Fitting an antibody to a charged helical surface

A surface crowded with charges is hard to bind, because each charge that loses its water needs a new partner. This site, on a TNase-like domain-containing protein from Desulfovibrio, is mostly helical and mixes carboxylates with basic and hydrophobic side chains. All structures and effects on binding described here are computed by a predictive model, not measured.

Target: MSGTPSKDRYGRTLARLVLPQGSNVAEILVSEGYAMVYWHADVPRRIFENLLELQRDAVKGRVGMWQVVDIISKRSDTYVGNRKSKRLFTFMCDGSGQISAKNRIEFRNVEQAFDMGFAPARHCRIWPDQ

Starting antibody Fv: VH: EVQLVESGGGLVQPKGSLKLSCAASGFLFQYYIMNWVRQAPGKGLEWVARIQKEFHSYVTYYADSVKDRFTISRDDSQSMLYLQMNNLKTEDTAMYYCVRAPFYYWGQGTSVTVSS VL: DIQMTQSPASLSASVGETVTITCRASGNINGRLAWFQQKQGKSPQLLVYNANYLADGVPSRFSGSGSGTQYSLKINSLQPEDFGSYYCQHNYTNKWTFGGGTKLEIK

Predicted starting complex, target first:
């Protein structure tokens, strides 16, 4: 497990988990919106897909940290992802020349990116709390 | 893929009882809120009952029309949802659907007819 | 409990037309509204969630809008497969409520 916990604007701790294998703790945290799924090459695809399904439901239900999705979606940001790393960028942090053309994907909105398993790059501050 | 399969419907007399089942597959059932929704012949959709996940202590909710007569329950180890229906009335005649929120996956339904 | 008032109850339209169905909630549901399509003899299918988000696989001729207590489903350029019944539903509280439904028939 890697990643430094962060907080949203309401002081809640947001955990980012790198999960090489699924567990009860990870499933609970993702389903309650206390953690988001980060793709990693060493994670079995089935484990990632199961956790991503739980995340999609938490996002749609605006559960936990996902309560702020409507606020994020009101921004006039451009969302770009790297297909290989599954990392999400905004215009503010997007060195667009640093994502190869074959790996570059643009999203209609941030929710689409989360649905497809993309998660913010560490240097990109997408959450409303600063 | 998500599948929900209802069973246990049938013909029953007024004041009788019936237990519906819903077998779930293709997802981690224990982490989802589950609901029953019904539709009387030729009528609209009516929400019946809801049951929370273990993390939220399996709290249940009922429509006023079925409260104290119907009991929703679940068995997470077998991925099963249930609806125990007691003191049935002719107004309970409907197709009963098992529904997973918030993506709203629906089963095909099981038919309940309450008639003498 | 929050009640959903859906209108119209029935609607006749031709292929190629644009139609709008509306839903009014008796209290603020904060955008927590879904739209469903039901073909005769089939289970309902999700079209729109959270007021204006299209479910996977739903054609872009469908769109949802609204906030607070007032919501709409718009269907542009009707196709033969769009005829059937439509329902709104709030999931703002733990007790769901559906609108009364709209039967959309071919003229």
């Amino acid at each position: 497990m890697s990643g430094t916990p962060s907080k949203d604007r309401y002081g809640r701790t947001l955990a980012r988990l790198v999960l090489p294998q699924g567990s009860n703790v990870a499933e609970i945290l993702v389903s309650e919106g206390y953690a988001m799924v980060y793709w990693h090459a060493d994670v079995p695809r089935r484990i990632f897909e199961n956790l991503l399904e739980l995340q999609r439901d938490a996002v749609k239900g605006r559960v936990g940290m996902w309560q702020v999705v409507d606020i994020i979606s009101k921004r006039s940001d451009t969302y770009v992802g790297n297909r290989k790393s599954k990392r999400l960028f905004t215009f503010m942090c997007d060195g667009s020349g640093q994502i190869s053309a074959k790996n570059r994907i643009e999203f209609r909105n941030v929710e689409q990116a989360f649905d497809m398993g993309f998660a913010p790059a560490r240097h990109c501050r997408i959450w409303p709390d600063q | 893929e998500v599948q929900l399969v209802e069973s246990g419907g049938g013909l029953v007399q007024p004041k009788g009882s019936l237990k519906l089942s819903c077998a779930a597959s293709g997802f981690l059932f224990q982490y989802y809120i589950m609901n029953w929704v019904r539709q009387a012949p030729g009528k609209g959709l009516e929400w019946v009952a809801r049951i929370q996940k273990e993390f939220h202590s399996y709290v249940t909710y009922y429509a006023d029309s079925v409260k104290d007569r119907f009991t929703i329950s679940r068995d997470d180890s077998q991925s099963m949802l249930y609806l125990q229906m007691n003191n049935l009335k002719t107004e309970d005649t409907a197709m009963y659907y098992c529904v997973r929120a918030p993506f709203y996956y629906w089963g095909q339904g099981t038919s309940v007819t309450v008639s003498s | 409990d929050i009640q959903m008032t859906q209108s119209p109850a029935s609607l006749s339209a031709s292929v190629g037309e644009t139609v709008t169905i509306t839903c009014r909630a008796s209290g603020n549901i904060n955008g927590r509204l879904a739209w469903f399509q039901q073909k005769q003899g089939k289970s309902p299918q999700l079209l729109v969630y959270n007021a204006n988000y299209l479910a996977d696989g739903v054609p872009s001729r469908f769109s949802g809008s609204g906030s607070g207590t007032q919501y709409s489903l718009k269907i542009n350029s009707l196709q033969p497969e769009d005829f059937g019944s439509y329902y709104c539903q709030h999931n703002y509280t733990n007790k769901w409520t559906f609108g009364g439904g709209t039967k959309l028939e071919i003229k």

Numbering is sequential along each chain. Antibody residues are marked heavy or light, and all others belong to the target. Each mutant is made from, and compared with, the best design so far, called the baseline.

Swapped into the baseline, tyrosine in place of heavy Lys53 and lysine in place of heavy Arg100 greatly impair predicted binding. Heavy Lys53 originally forms a salt bridge with Glu32, and heavy Arg100 with Glu53 and Asp57. The mutant cannot be placed reliably, but tyrosine's lack of charge is a plausible cause.

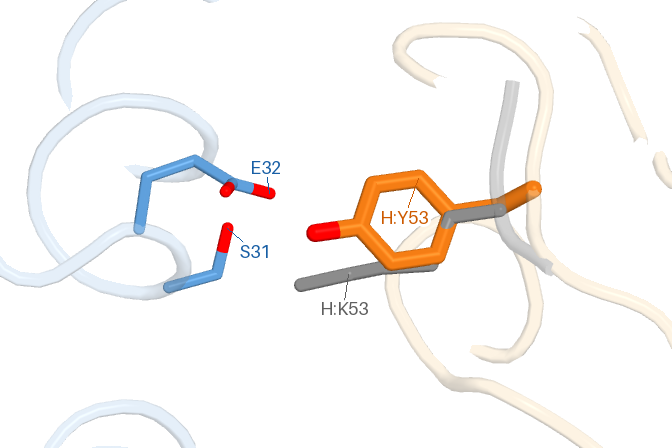
Tyrosine (orange) in place of heavy Lys53 (gray), overlaid on the baseline pose beside target Ser31 and Glu32 (blue). These views use one predicted model apiece and draw its polar contacts as dashes; a bond that most other predictions lack is treated as absent in the text.

Against the baseline, glycine in place of heavy Tyr32 with lysine in place of heavy Phe55 likely loses badly on modelled binding. The tyrosine rests against Leu54 and Asp57, and the phenylalanine against Ile28 and Glu32. Removing both rings presumably sacrifices this packing.

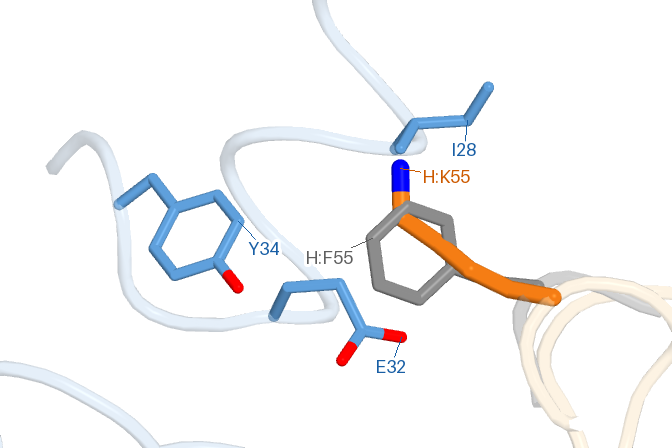
Lysine in place of heavy Phe55, overlaid near Ile28, Glu32 and Tyr34.

With arginine in place of heavy Tyr31, tyrosine in place of heavy Phe55 and isoleucine in place of light Tyr53, interaction is predicted to be strongly disfavored. Light Tyr53 only grazes the target, whereas heavy Tyr31 hydrogen-bonds to Asn24 and Glu27 and covers Ile28 and Leu54, making its loss the chief suspect.

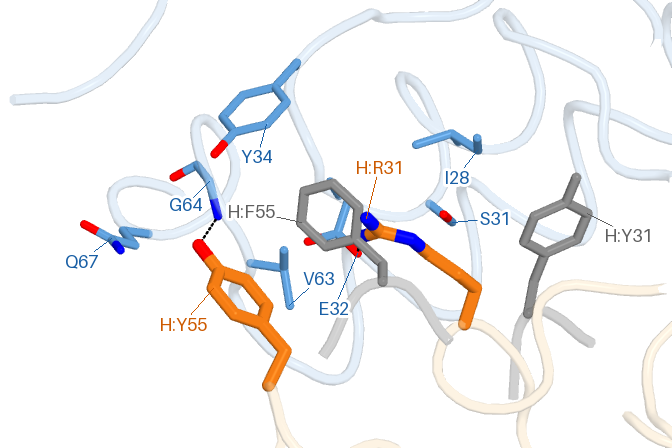
Arginine and tyrosine in place of heavy Tyr31 and heavy Phe55, with Ile28, Ser31, Glu32 and Tyr34.

Applied to the baseline, arginine in place of heavy Gln52, aspartate in place of heavy Phe103 and glutamine in place of light Ala55 strongly disfavor computed binding. Of the original three, only the phenylalanine makes steady contact, lying against Arg56, Asp57 and Lys60. A carboxylate there may be repelled by Asp57.

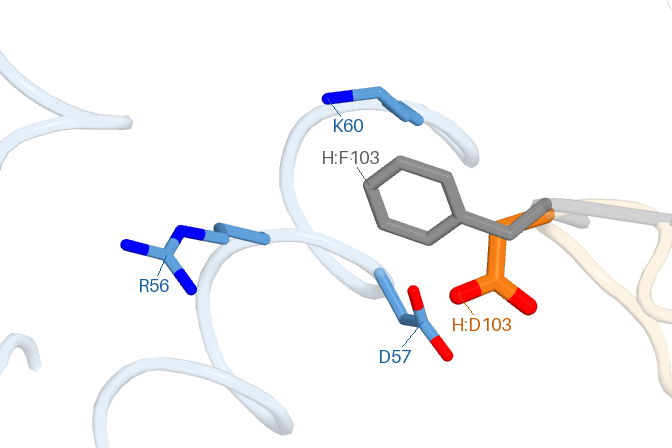
Aspartate in place of heavy Phe103, overlaid near Arg56, Asp57 and Lys60.

A mutant with glutamate in place of heavy Tyr31, methionine in place of heavy Phe55 and lysine in place of light Arg32 is expected to bind far more weakly. Glutamate would face the like-charged Glu27. The ring on Ile28 also goes, and lysine may not reproduce the arginine's salt bridge to Asp70.

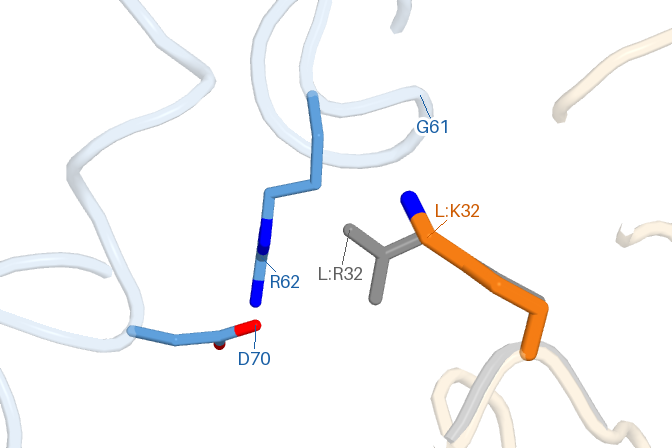
Lysine in place of light Arg32, overlaid near Gly61, Arg62 and Asp70.

Per the model, leucine in place of heavy Lys53, with methionine in place of both heavy Phe103 and light Tyr49, probably lowers affinity sharply. Leucine cannot pair with Glu32, and methionine lacks the hydroxyl that light Tyr49 offers Glu111. Both rings bordering Lys60 also disappear, so the causes cannot be separated.

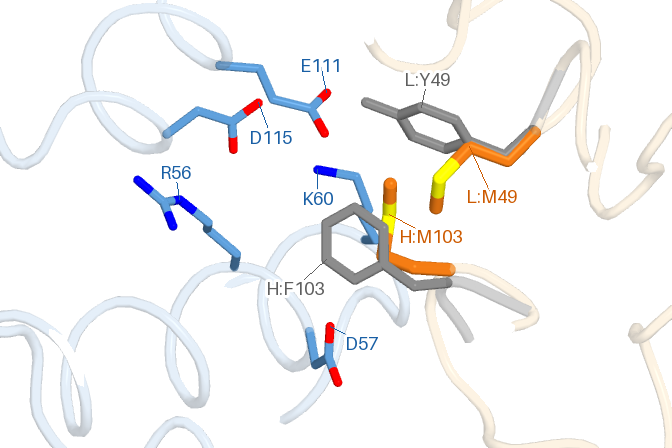
Methionines in place of light Tyr49 and heavy Phe103, overlaid near Asp57, Lys60 and Glu111.

Swapping in valine in place of heavy Pro102 and glutamate in place of heavy Phe103 severely impairs predicted binding. Both original residues touch Asp57. Again an acid would approach an acid, and losing proline may also loosen the loop.

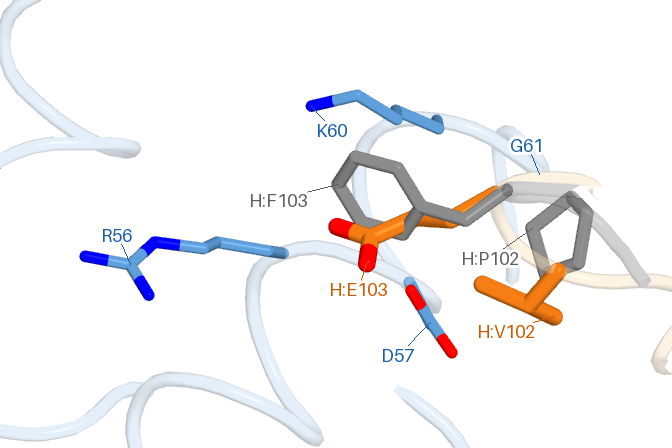
Valine and glutamate in place of heavy Pro102 and heavy Phe103, overlaid near Arg56, Asp57 and Lys60.

Glutamine in place of heavy Tyr32, leucine in place of light Arg32 and phenylalanine in place of light Tyr49 likely lose heavily on computed binding. No dependable complex emerges. The new side chains cannot keep the salt bridge to Asp70 or the hydrogen bond to Glu111, and glutamine brings no charge to complement Asp57.

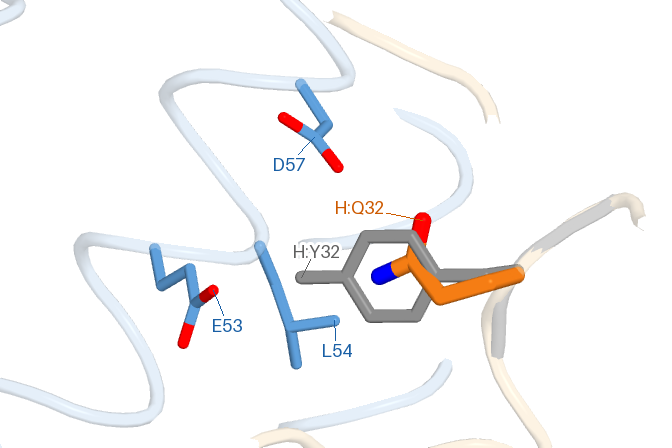
Glutamine in place of heavy Tyr32, overlaid near Glu53, Leu54 and Asp57.

With leucine in place of heavy Phe27 and phenylalanine in place of light Tyr53, the modelled interaction is essentially unaffected. A glancing contact with Glu53 fades, while the new light-chain ring settles against Glu111. Both positions seem peripheral, and neither change is kept.

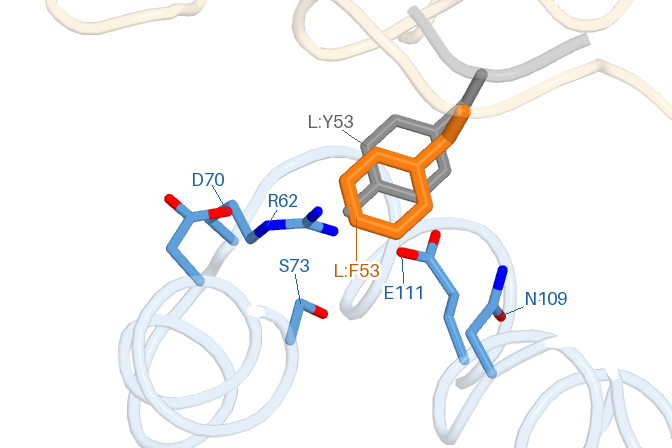
Phenylalanine in place of light Tyr53, with Arg62, Asp70, Ser73 and Glu111.

Applied together, phenylalanine in place of heavy Leu28 and proline in place of heavy Tyr32 strongly disfavor predicted binding. The original residues touch Glu27, Leu54 and Asp57. Proline may distort the loop that also carries heavy Tyr31, or the larger ring may not fit.

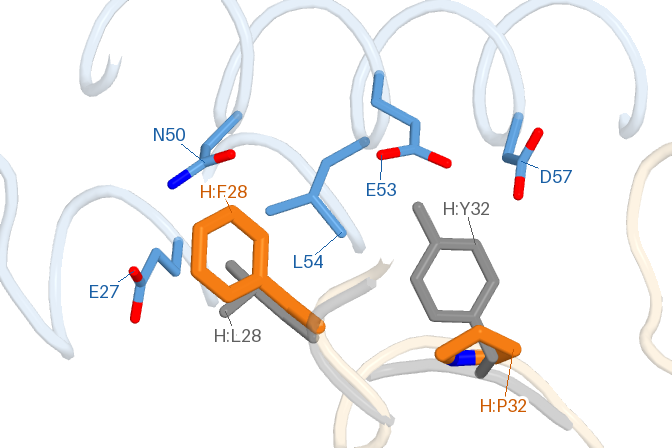
Phenylalanine and proline in place of heavy Leu28 and heavy Tyr32, overlaid near Glu27, Leu54 and Asp57.

The mutant with leucine in place of heavy Phe55 and serine in place of light Tyr49 is expected to bind much more weakly than the baseline. Its position is uncertain, but leucine probably covers Ile28 and Glu32 less well, and serine seems too short to reach Lys60 and Glu111.

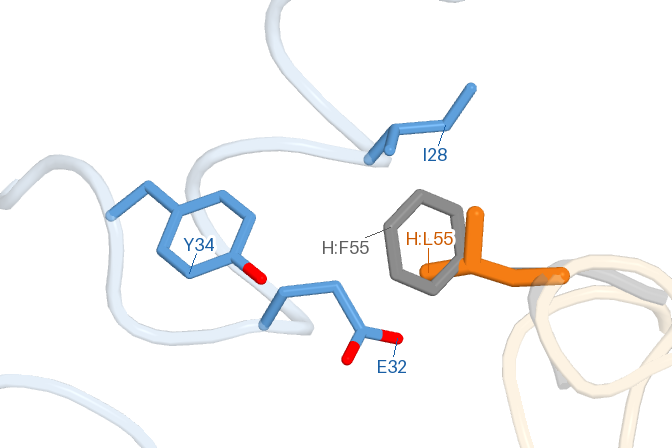
Leucine in place of heavy Phe55, overlaid near Ile28, Glu32 and Tyr34.

Per the model, glutamate in place of heavy Gln30, lysine in place of heavy Tyr32 and tyrosine in place of heavy Phe55 probably boost affinity greatly. Where heavy Tyr32 merely lay against Leu54 and Asp57, lysine forms salt bridges with Glu53 and Asp57, one helical turn apart. Glu53 gives up its bridge to heavy Arg100 but gains packing and a backbone hydrogen bond from heavy Leu28.

Heavy Glu30, like the glutamine, makes no steady contact, and heavy Tyr55 preserves the packing on Ile28 and Glu32. Lysine is therefore the likeliest contributor, although no mutant isolates it. All three changes enter the baseline.

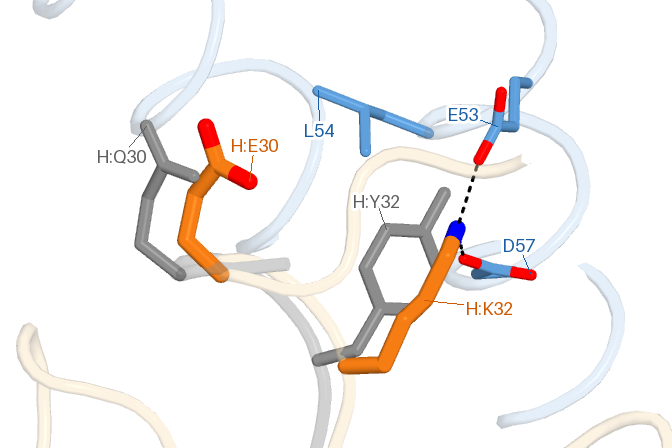
Lysine and glutamate in place of heavy Tyr32 and heavy Gln30, with Glu53, Leu54 and Asp57.

Swapped into this baseline, tyrosine in place of heavy Leu28, asparagine in place of heavy Pro102 and proline in place of light Tyr53 greatly impair modelled binding. The leucine now sits among Asn50, Glu53 and Leu54, where a ring may be too bulky. Packing of heavy Pro102 on Asp57 and Lys60, and of light Tyr53 on Glu111, is also at risk.

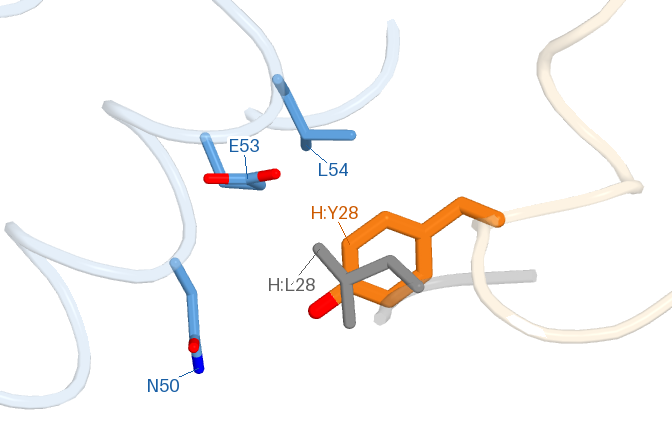
Tyrosine in place of heavy Leu28, with Asn50, Glu53 and Leu54.

Against the baseline, arginine in place of heavy Lys32, leucine in place of heavy Phe103 and tryptophan in place of light Tyr53 likely tie on predicted binding. The new arginine bridges only Asp57, leaving Glu53 to heavy Arg100, and the hydrogen bonds from heavy Leu28 to Glu53 and heavy Tyr31 to Glu27 vanish. Leucine lies against Asp57 and Lys60, while tryptophan hydrogen-bonds to Asp70 and spreads over Ser73, Asn109 and Glu111. Gains and losses appear to cancel, and the baseline stands.

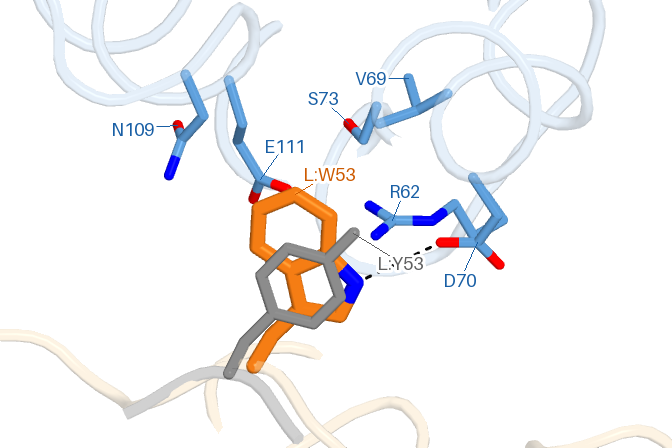
Tryptophan in place of light Tyr53, with Asp70, Ser73, Asn109 and Glu111.

With arginine in place of heavy Gln52 and asparagine in place of heavy Phe103, interaction is predicted to be favored. Asparagine retains the contact with Lys60 but not Arg56, and heavy Pro102 now reaches Gly61. The arginine, like the glutamine, has no steady partner, so the contacts do not clearly explain the gain. Added positive charge near an acidic surface may help. Both changes are carried forward.

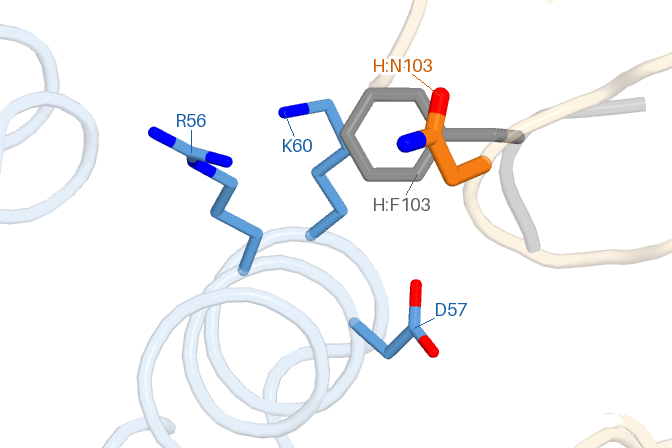
Asparagine in place of heavy Phe103, with Arg56, Asp57 and Lys60.

Applied to the updated baseline, phenylalanine in place of heavy Tyr31 and isoleucine in place of light Arg32 strongly disfavor computed binding. Phenylalanine keeps the ring but lacks the hydroxyl, presumably forfeiting the hydrogen bonds to Asn24 and Glu27. Disturbing the packing of light Arg32 against Arg62 may contribute too.

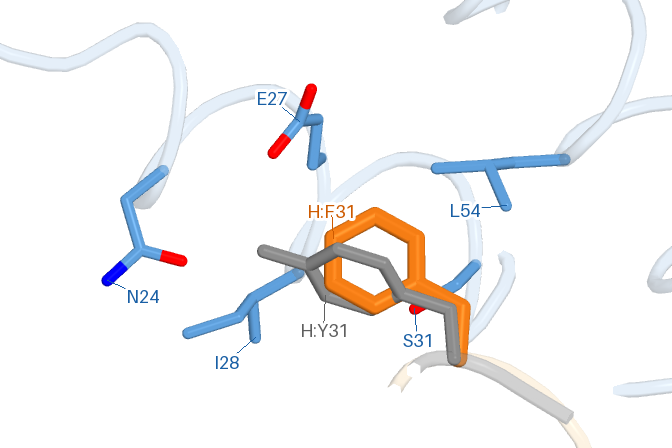
Phenylalanine in place of heavy Tyr31, overlaid near Asn24, Glu27 and Leu54.

The best design overall carries five changes, all in the heavy chain: Glu30, Lys32, Arg52, Tyr55 and Asn103. It is predicted to bind far better than the starting antibody, with moderate confidence in the modelled interface.

Final antibody Fv: VH: EVQLVESGGGLVQPKGSLKLSCAASGFLFEYKIMNWVRQAPGKGLEWVARIRKEYHSYVTYYADSVKDRFTISRDDSQSMLYLQMNNLKTEDTAMYYCVRAPNYYWGQGTSVTVSS VL: DIQMTQSPASLSASVGETVTITCRASGNINGRLAWFQQKQGKSPQLLVYNANYLADGVPSRFSGSGSGTQYSLKINSLQPEDFGSYYCQHNYTNKWTFGGGTKLEIK

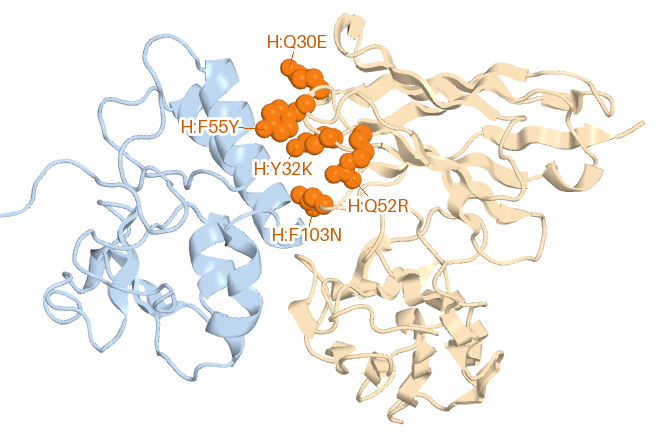
The final complex, with the target pale blue, the antibody pale orange and the changed side chains as orange spheres.

The predictions favor positive charges aimed at the target's helical carboxylates: heavy Lys32 between Glu53 and Asp57, and heavy Lys53 at Glu32, supported by a hydrogen bond from heavy His56. They favor tyrosines that both pack and hydrogen-bond, with heavy Tyr31 at Asn24 and Glu27 and light Tyr49 at Lys60 and Glu111. A ring at heavy position 55 covers Ile28, and the compact heavy Leu28 and heavy Pro102 complete the fit. Heavy position 103 needs no ring, and neutral asparagine serves there.

Since every mutant combines changes, the cautions are inferences. The predictions argue against acids at heavy positions 31 and 103, rings at heavy position 28, proline or glycine at heavy position 32, and replacing light Arg32 or any side chain whose polar partner would be left unpaired.